Mutating a minibinder against a bacterial carrier domain-containing protein

The target is a bacterial carrier domain-containing protein, or possibly one domain of it: MTRSEQLKALRADVDALVHADEATVLAALPQWDSLAILLVVSHFEHVHEIEITGAQVRACRTVGDILNLIHSLS

The starting design is a 90-residue minibinder: MEREEFIEKIVNAVGVGEEDKEEVIEEAKEFLEDEDKDEEKVRKLAKIFYKLLNRQKKISAEKLVRIFKVLRRMYREGDFDFLIELLFPP

Predicted starting complex, target first:
Amino acid sequence: MTRSEQLKALRADVDALVHADEATVLAALPQWDSLAILLVVSHFEHVHEIEITGAQVRACRTVGDILNLIHSLS
Amino acid sequence: MEREEFIEKIVNAVGVGEEDKEEVIEEAKEFLEDEDKDEEKVRKLAKIFYKLLNRQKKISAEKLVRIFKVLRRMYREGDFDFLIELLFPP
């Protein structure tokens, strides 16, 4: 799965990220809250079969940091 | 935070009557700890958590089930700080 495909799949599952690119700062997104983080965790479990924590997602600064979790944990 | 404190906080927030409260608490505990629950029971509890999320979104039944499975995992692992932030945002 390419990085472009990974971003597209993430945006499809997480409403807060629908207009985001890799450089987007998560804290600047209006809908970036605990529910958005839960949807990211759910996405990783369903799509990548990776169990991550809300804390791991919260530690990310940009959307690209979220995508990096796919490789660092797989 | 202890498991029972977490469950009581959820039940109080949902607004069940005092006479039903203890039954709802026991049902929630039983459901959250039982990994063999069928899909219908998973969807039933997921709707309760969805109401507590205080957000108006269209979520498919499949996505709702996935969200609840993550919530159960967090509950079993004792990640109550995240769950409290999720269900009771500042």

The target site has a hydrophobic helical patch, including Leu35, Leu38, Leu39 and Val41, bordered by Asp13, Asp15, Asp33, Glu45, His46, Glu51 and Arg58. Both the structures and the binding outcomes here are computed, not measured. Every mutation is in the binder, and each mutant is compared with its parent, the best design so far.

What does Arg55→Lys + Glu62→Gln do, given that Arg55 pairs with target Asp33 and rests on Leu35, while Glu62 grazes target His46? Predicted affinity is about level, so the parent stays. Neither new residue holds a steady contact, but a new salt bridge from binder Lys63 to target Asp15 may compensate.

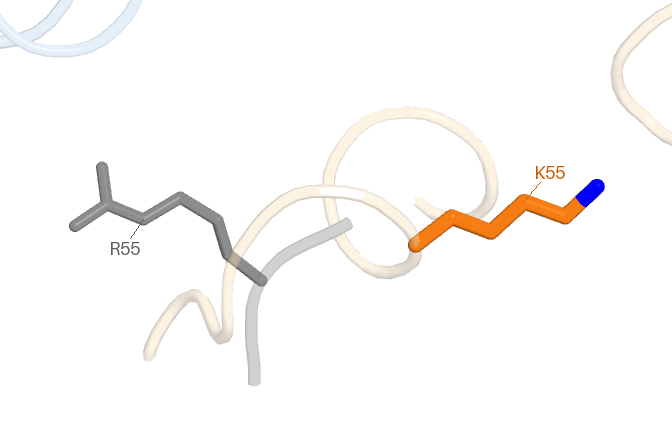
Arg55→Lys, with the old side chain in gray overlaid on the new pose in orange; target residues, otherwise blue, are too distant to appear. Dashes in these pictures mark polar contacts in a single prediction; the description keeps to bonds found in a majority of the models.

How about Gln56→Glu + Ile67→Val + Phe82→Leu + Leu87→Met? Ile67 meets target Leu38 and Leu39, Phe82 covers target Ser34, Ile37, Leu38 and Gly54, and the others lack steady partners. Predicted affinity rises, and this mutant becomes the parent. Leu82 keeps the ring's contacts, Val67 loosens, Met87 stays unengaged, and Glu56 approaches the like-charged target Asp15. These contacts do not readily explain the gain.

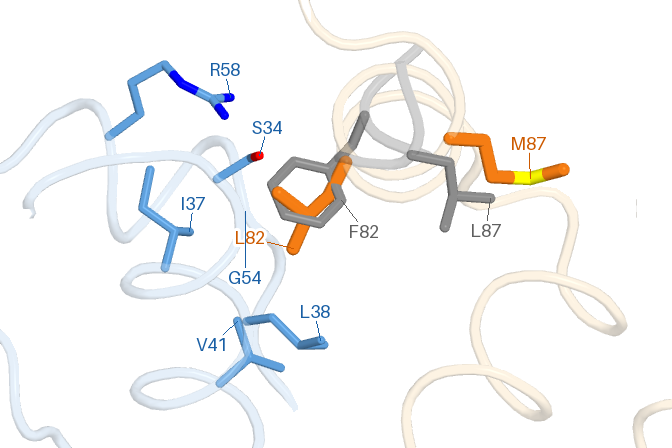
Phe82→Leu + Leu87→Met, with target Ser34, Ile37, Leu38 and Gly54.

What follows from Arg66→Phe + Leu71→Arg + Asp79→Ala? Arg66 pairs with target Asp13 and leans on His46, Leu71 touches target Leu38, and Asp79 brushes target Thr53. Predicted affinity falls steeply, and no reliable pose emerges. A charge forced against Leu38 is a plausible cause.

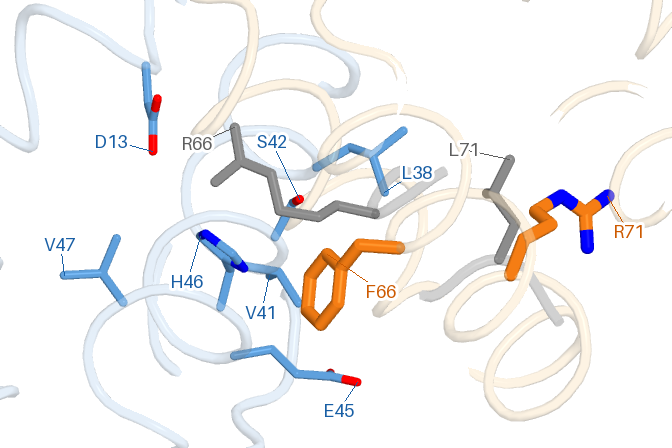
Arg66→Phe + Leu71→Arg on the parent's pose, with target Asp13, Leu38 and His46.

Does Arg55→Met + Leu82→Phe + Leu86→Ile help or hurt? Arg55 engages target Gln31, Asp33 and Leu35, and both leucines lie around target Ser34 and Leu38. The set is expected to hurt. Met55 keeps only Leu35, Phe82 leaves Ser34 and Leu38, and Ile86 loses Leu35 while its backbone hydrogen-bonds to Ser34. The lost salt bridge and shifted packing may both contribute.

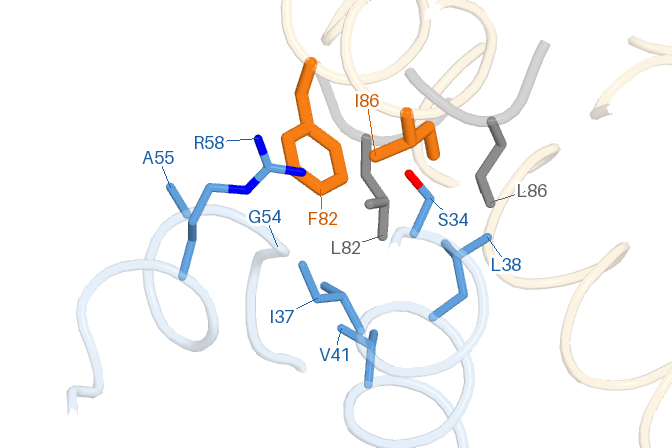
Leu82→Phe + Leu86→Ile, with target Ser34, Ile37 and Leu38.

Where does Glu56→Leu + Leu71→Arg + Arg73→Thr lead? Glu56 sits near target Asp15, and Leu71 on target Leu38. Arg73 forms a salt bridge with target Glu45, lies against Glu51 and hydrogen-bonds to the Ile52 backbone. The fall in predicted affinity is large, and the binder cannot be placed with confidence. Positions 71 and 73 are both suspects.

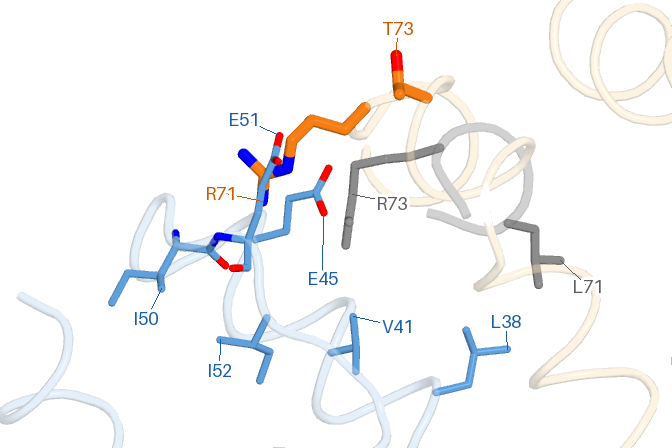
Arg73→Thr + Leu71→Arg on the parent's pose, with target Leu38, Glu45 and Ile52.

What if Arg55→Lys + Arg73→Phe replaces the partners of target Asp33 and Glu45? This is expected to hurt badly, and the pose is uncertain. Lys55 is tolerated in an earlier mutant, which points to Phe73, whose ring cannot supply arginine's charge or hydrogen bonds.

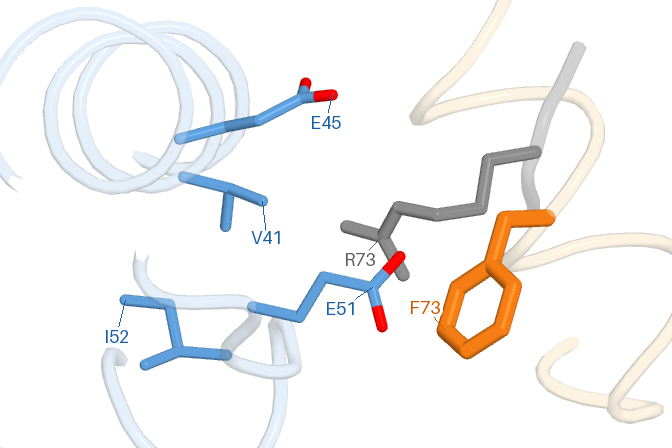
Arg73→Phe, with target Glu45, Glu51 and Ile52.

How does Glu56→Ala + Arg66→Glu + Val67→Met fare? Glu56 neighbors target Asp15, Arg66 meets target Asp13 and His46, and Val67 skims target Leu38, Leu39 and Ser42. Predicted affinity falls. Met67 settles on Leu39, but Glu66 lies near target Glu45, where repulsion may outweigh that packing.

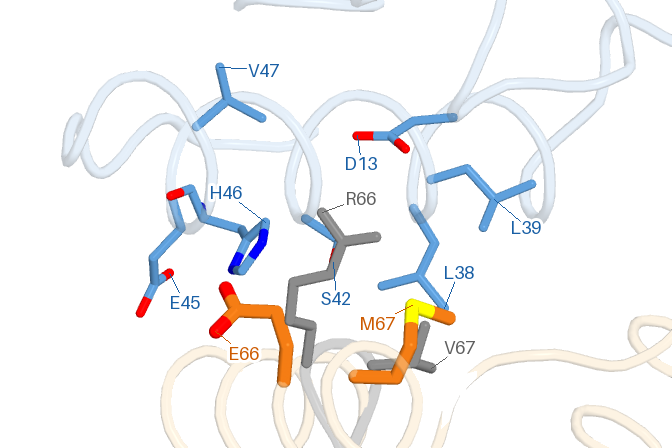
Arg66→Glu + Val67→Met, with target Asp13, Leu39, Glu45 and His46.

What about Lys51→Gln + Arg73→Gln + Glu77→Asp? Lys51 grazes target Leu35, Arg73 holds target Glu45, Glu51 and Ile52, and Glu77 lies near Glu51. Predicted affinity falls sharply. Gln73 merely brushes Glu51, and its missing salt bridge and backbone hydrogen bond are the likeliest explanation.

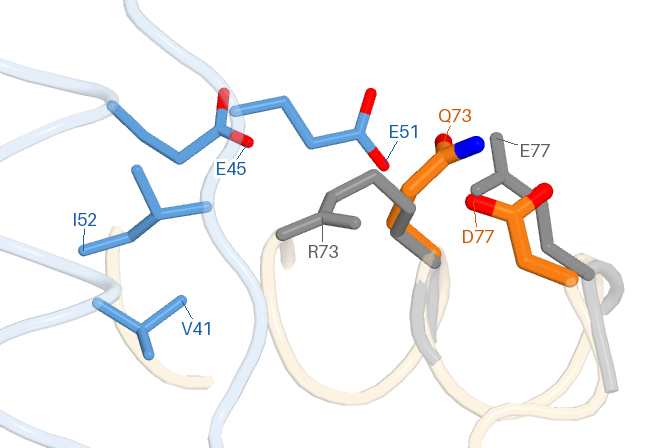
Arg73→Gln + Glu77→Asp, with target Glu45, Glu51 and Ile52.

Which way does Leu52→Ile + Arg55→Phe + Arg66→Asn + Leu86→Phe go? Both leucines touch target Leu35 and its neighbors, while the arginines pair with target Asp33 and Asp13. Together the mutations are expected to hurt. Both salt bridges vanish, Ile52 shifts to target Leu38, and Phe86 leaves that residue. No single cause can be separated.

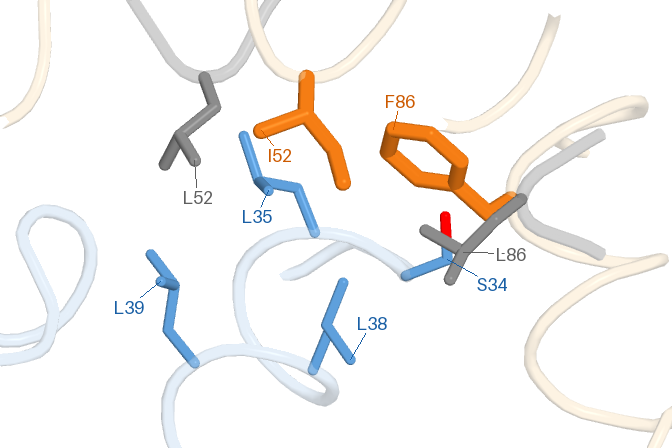
Leu86→Phe + Leu52→Ile, with target Ser34, Leu35, Leu38 and Leu39.

What happens with Ile48→Phe + Met74→Gln + Glu85→Ser? Ile48 skims target Leu35 and Leu38, Met74 covers target Leu38 and Val41, and Glu85 pairs with target Arg58. Predicted affinity falls a long way, leaving no dependable pose. Crowding, a polar group on the hydrophobic patch or the lost charge pair could each be responsible.

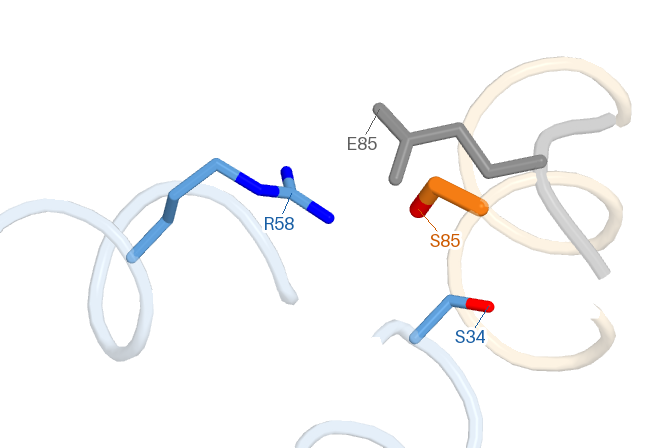
Glu85→Ser on the parent's pose, with target Ser34 and Arg58.

And Arg66→Tyr + Leu82→Phe, where Arg66 meets target Asp13 and His46, and Leu82 spans target Ser34, Ile37, Leu38 and Gly54? The pair is expected to hurt. Tyr66 hydrogen-bonds to His46, but Phe82 loses Gly54, and binder Arg55 loses its polar links to target Gln31 and Asp33. The rings may shift how the binder sits.

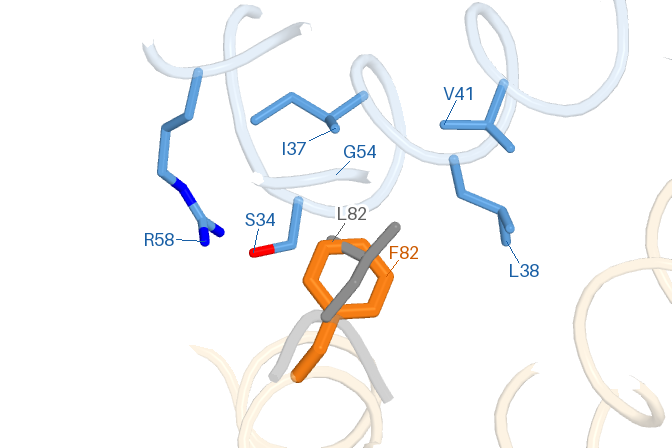
Leu82→Phe, with target Ser34, Ile37, Leu38 and Gly54.

What comes of Arg66→Tyr + Leu71→Arg + Glu77→Gln + Leu86→Ala? Arg66 pairs with target Asp13, Glu77 neighbors target Glu51, and both leucines touch target Leu38. Predicted affinity falls heavily. As in every mutant carrying Arg71, no convincing pose appears, suggesting that this spot does not tolerate the charge.

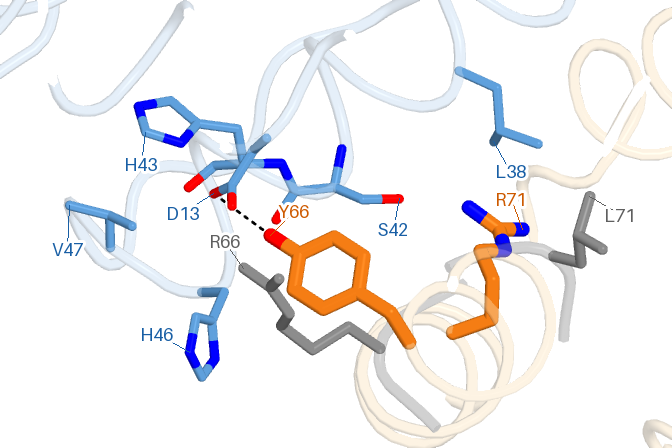
Arg66→Tyr + Leu71→Arg, with target Asp13, Leu38 and His46.

How does Arg3→Lys + Asp79→Glu + Leu86→Glu compare? Arg3 has no steady partner, Asp79 brushes target Thr53, and Leu86 covers target Ser34, Leu35 and Leu38. Predicted affinity rises, giving a new parent. Glu86 forms a salt bridge with target Arg58, and binder Met87 takes over Ser34 and Leu35, though binder Leu82 loses packing. Gaining a charge pair while keeping Leu35 covered may explain the result.

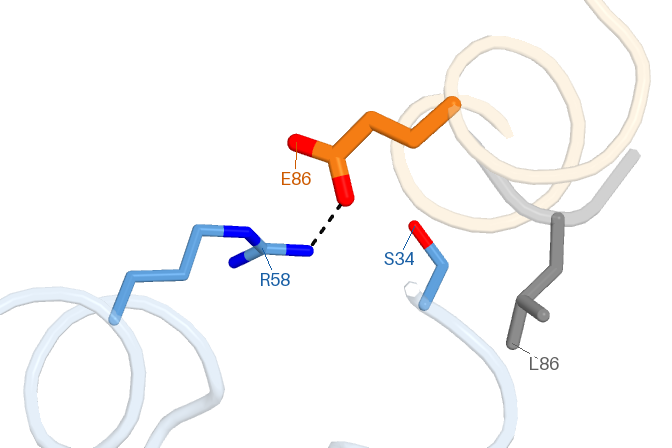
Leu86→Glu, with the old binder overlaid on the new pose beside target Ser34 and Arg58.

What does Lys51→Met + Glu56→Asp + Arg73→Leu + Met87→Gln bring? Lys51 and Met87 now rest on target Leu35, Glu56 touches target Asp15, and Arg73 still holds target Glu45 and Ile52. It is expected to hurt greatly, and the pose is unresolved. Losing Arg73 is again a likely cause, perhaps compounded by the polar Gln87.

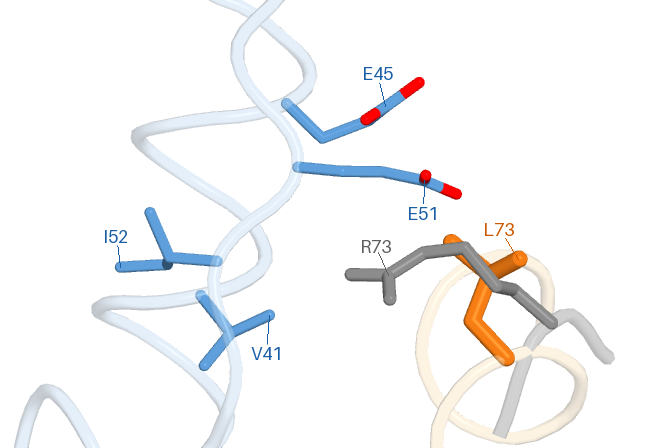
Arg73→Leu, with target Glu45, Glu51 and Ile52.

What of Lys47→Arg + Glu77→Asn, with Lys47 unengaged and Glu77 near target Glu51? Predicted affinity is essentially unchanged, and the parent stays. Neither replacement makes a lasting contact, so the nearby like charges probably cost little.

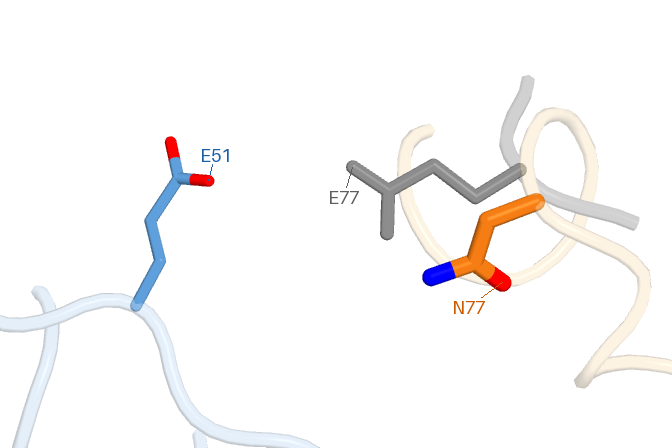
Glu77→Asn, with target Glu51.

How does Ile59→Val + Arg66→Asn turn out, when Ile59 lacks a steady partner and Arg66 meets target Asp13 and His46? The pair is expected to help and is carried forward. Asn66 trades the Asp13 salt bridge for a hydrogen bond to His46, while binder Glu56 gains one to the target Asp15 backbone and reaches Leu39. Val59 has no steady contact but may reshape the loop, so neither mutation earns sole credit.

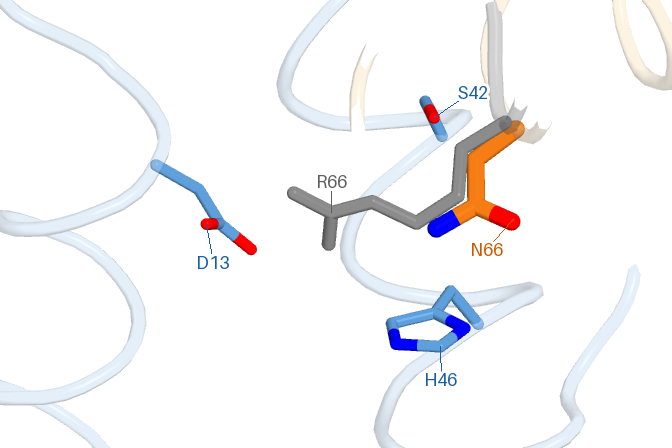
Arg66→Asn, with target Asp13, Ser42 and His46.

This mutant is the best overall, with predicted affinity far above the start. It carries Arg3→Lys + Gln56→Glu + Ile59→Val + Arg66→Asn + Ile67→Val + Asp79→Glu + Phe82→Leu + Leu86→Glu + Leu87→Met.

Its sequence is: MEKEEFIEKIVNAVGVGEEDKEEVIEEAKEFLEDEDKDEEKVRKLAKIFYKLLNREKKVSAEKLVNVFKVLRRMYREGEFDLLIEEMFPP

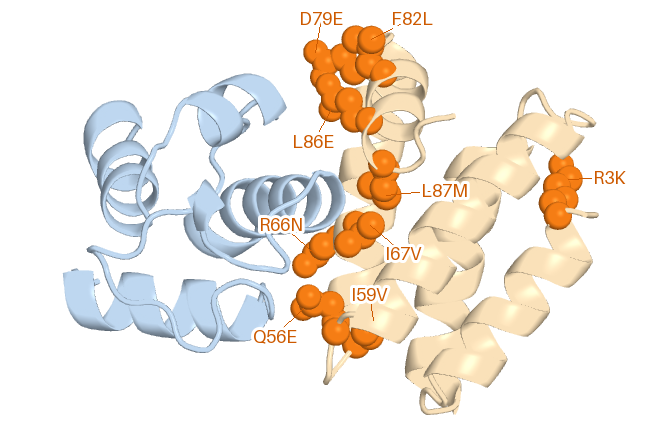
The final complex, with the target pale blue, the binder pale orange and side chains changed from the start as orange spheres.

The predictions favor a hydrophobic center with polar anchors around it. Binder Leu71, Met74 and Leu83 cover target Leu38, binder Leu52 meets target Leu39, and binder Met87 covers target Ser34 and Leu35. The best-supported anchor is binder Arg73, which holds target Glu45 and the Ile52 backbone. Every mutant replacing it has far lower predicted affinity, although none changes it alone.

At the rim, the predictions favor Arg55 facing target Asp33 and Gln31, Glu86 facing target Arg58 and, alongside Val59, a neutral hydrogen-bonding Asn66 facing target His46. On the evidence of combined mutations, they disfavor arginine at binder position 71, an acid or aromatic ring at 66, a nonpolar residue at 55, and phenylalanine in place of leucine at 82.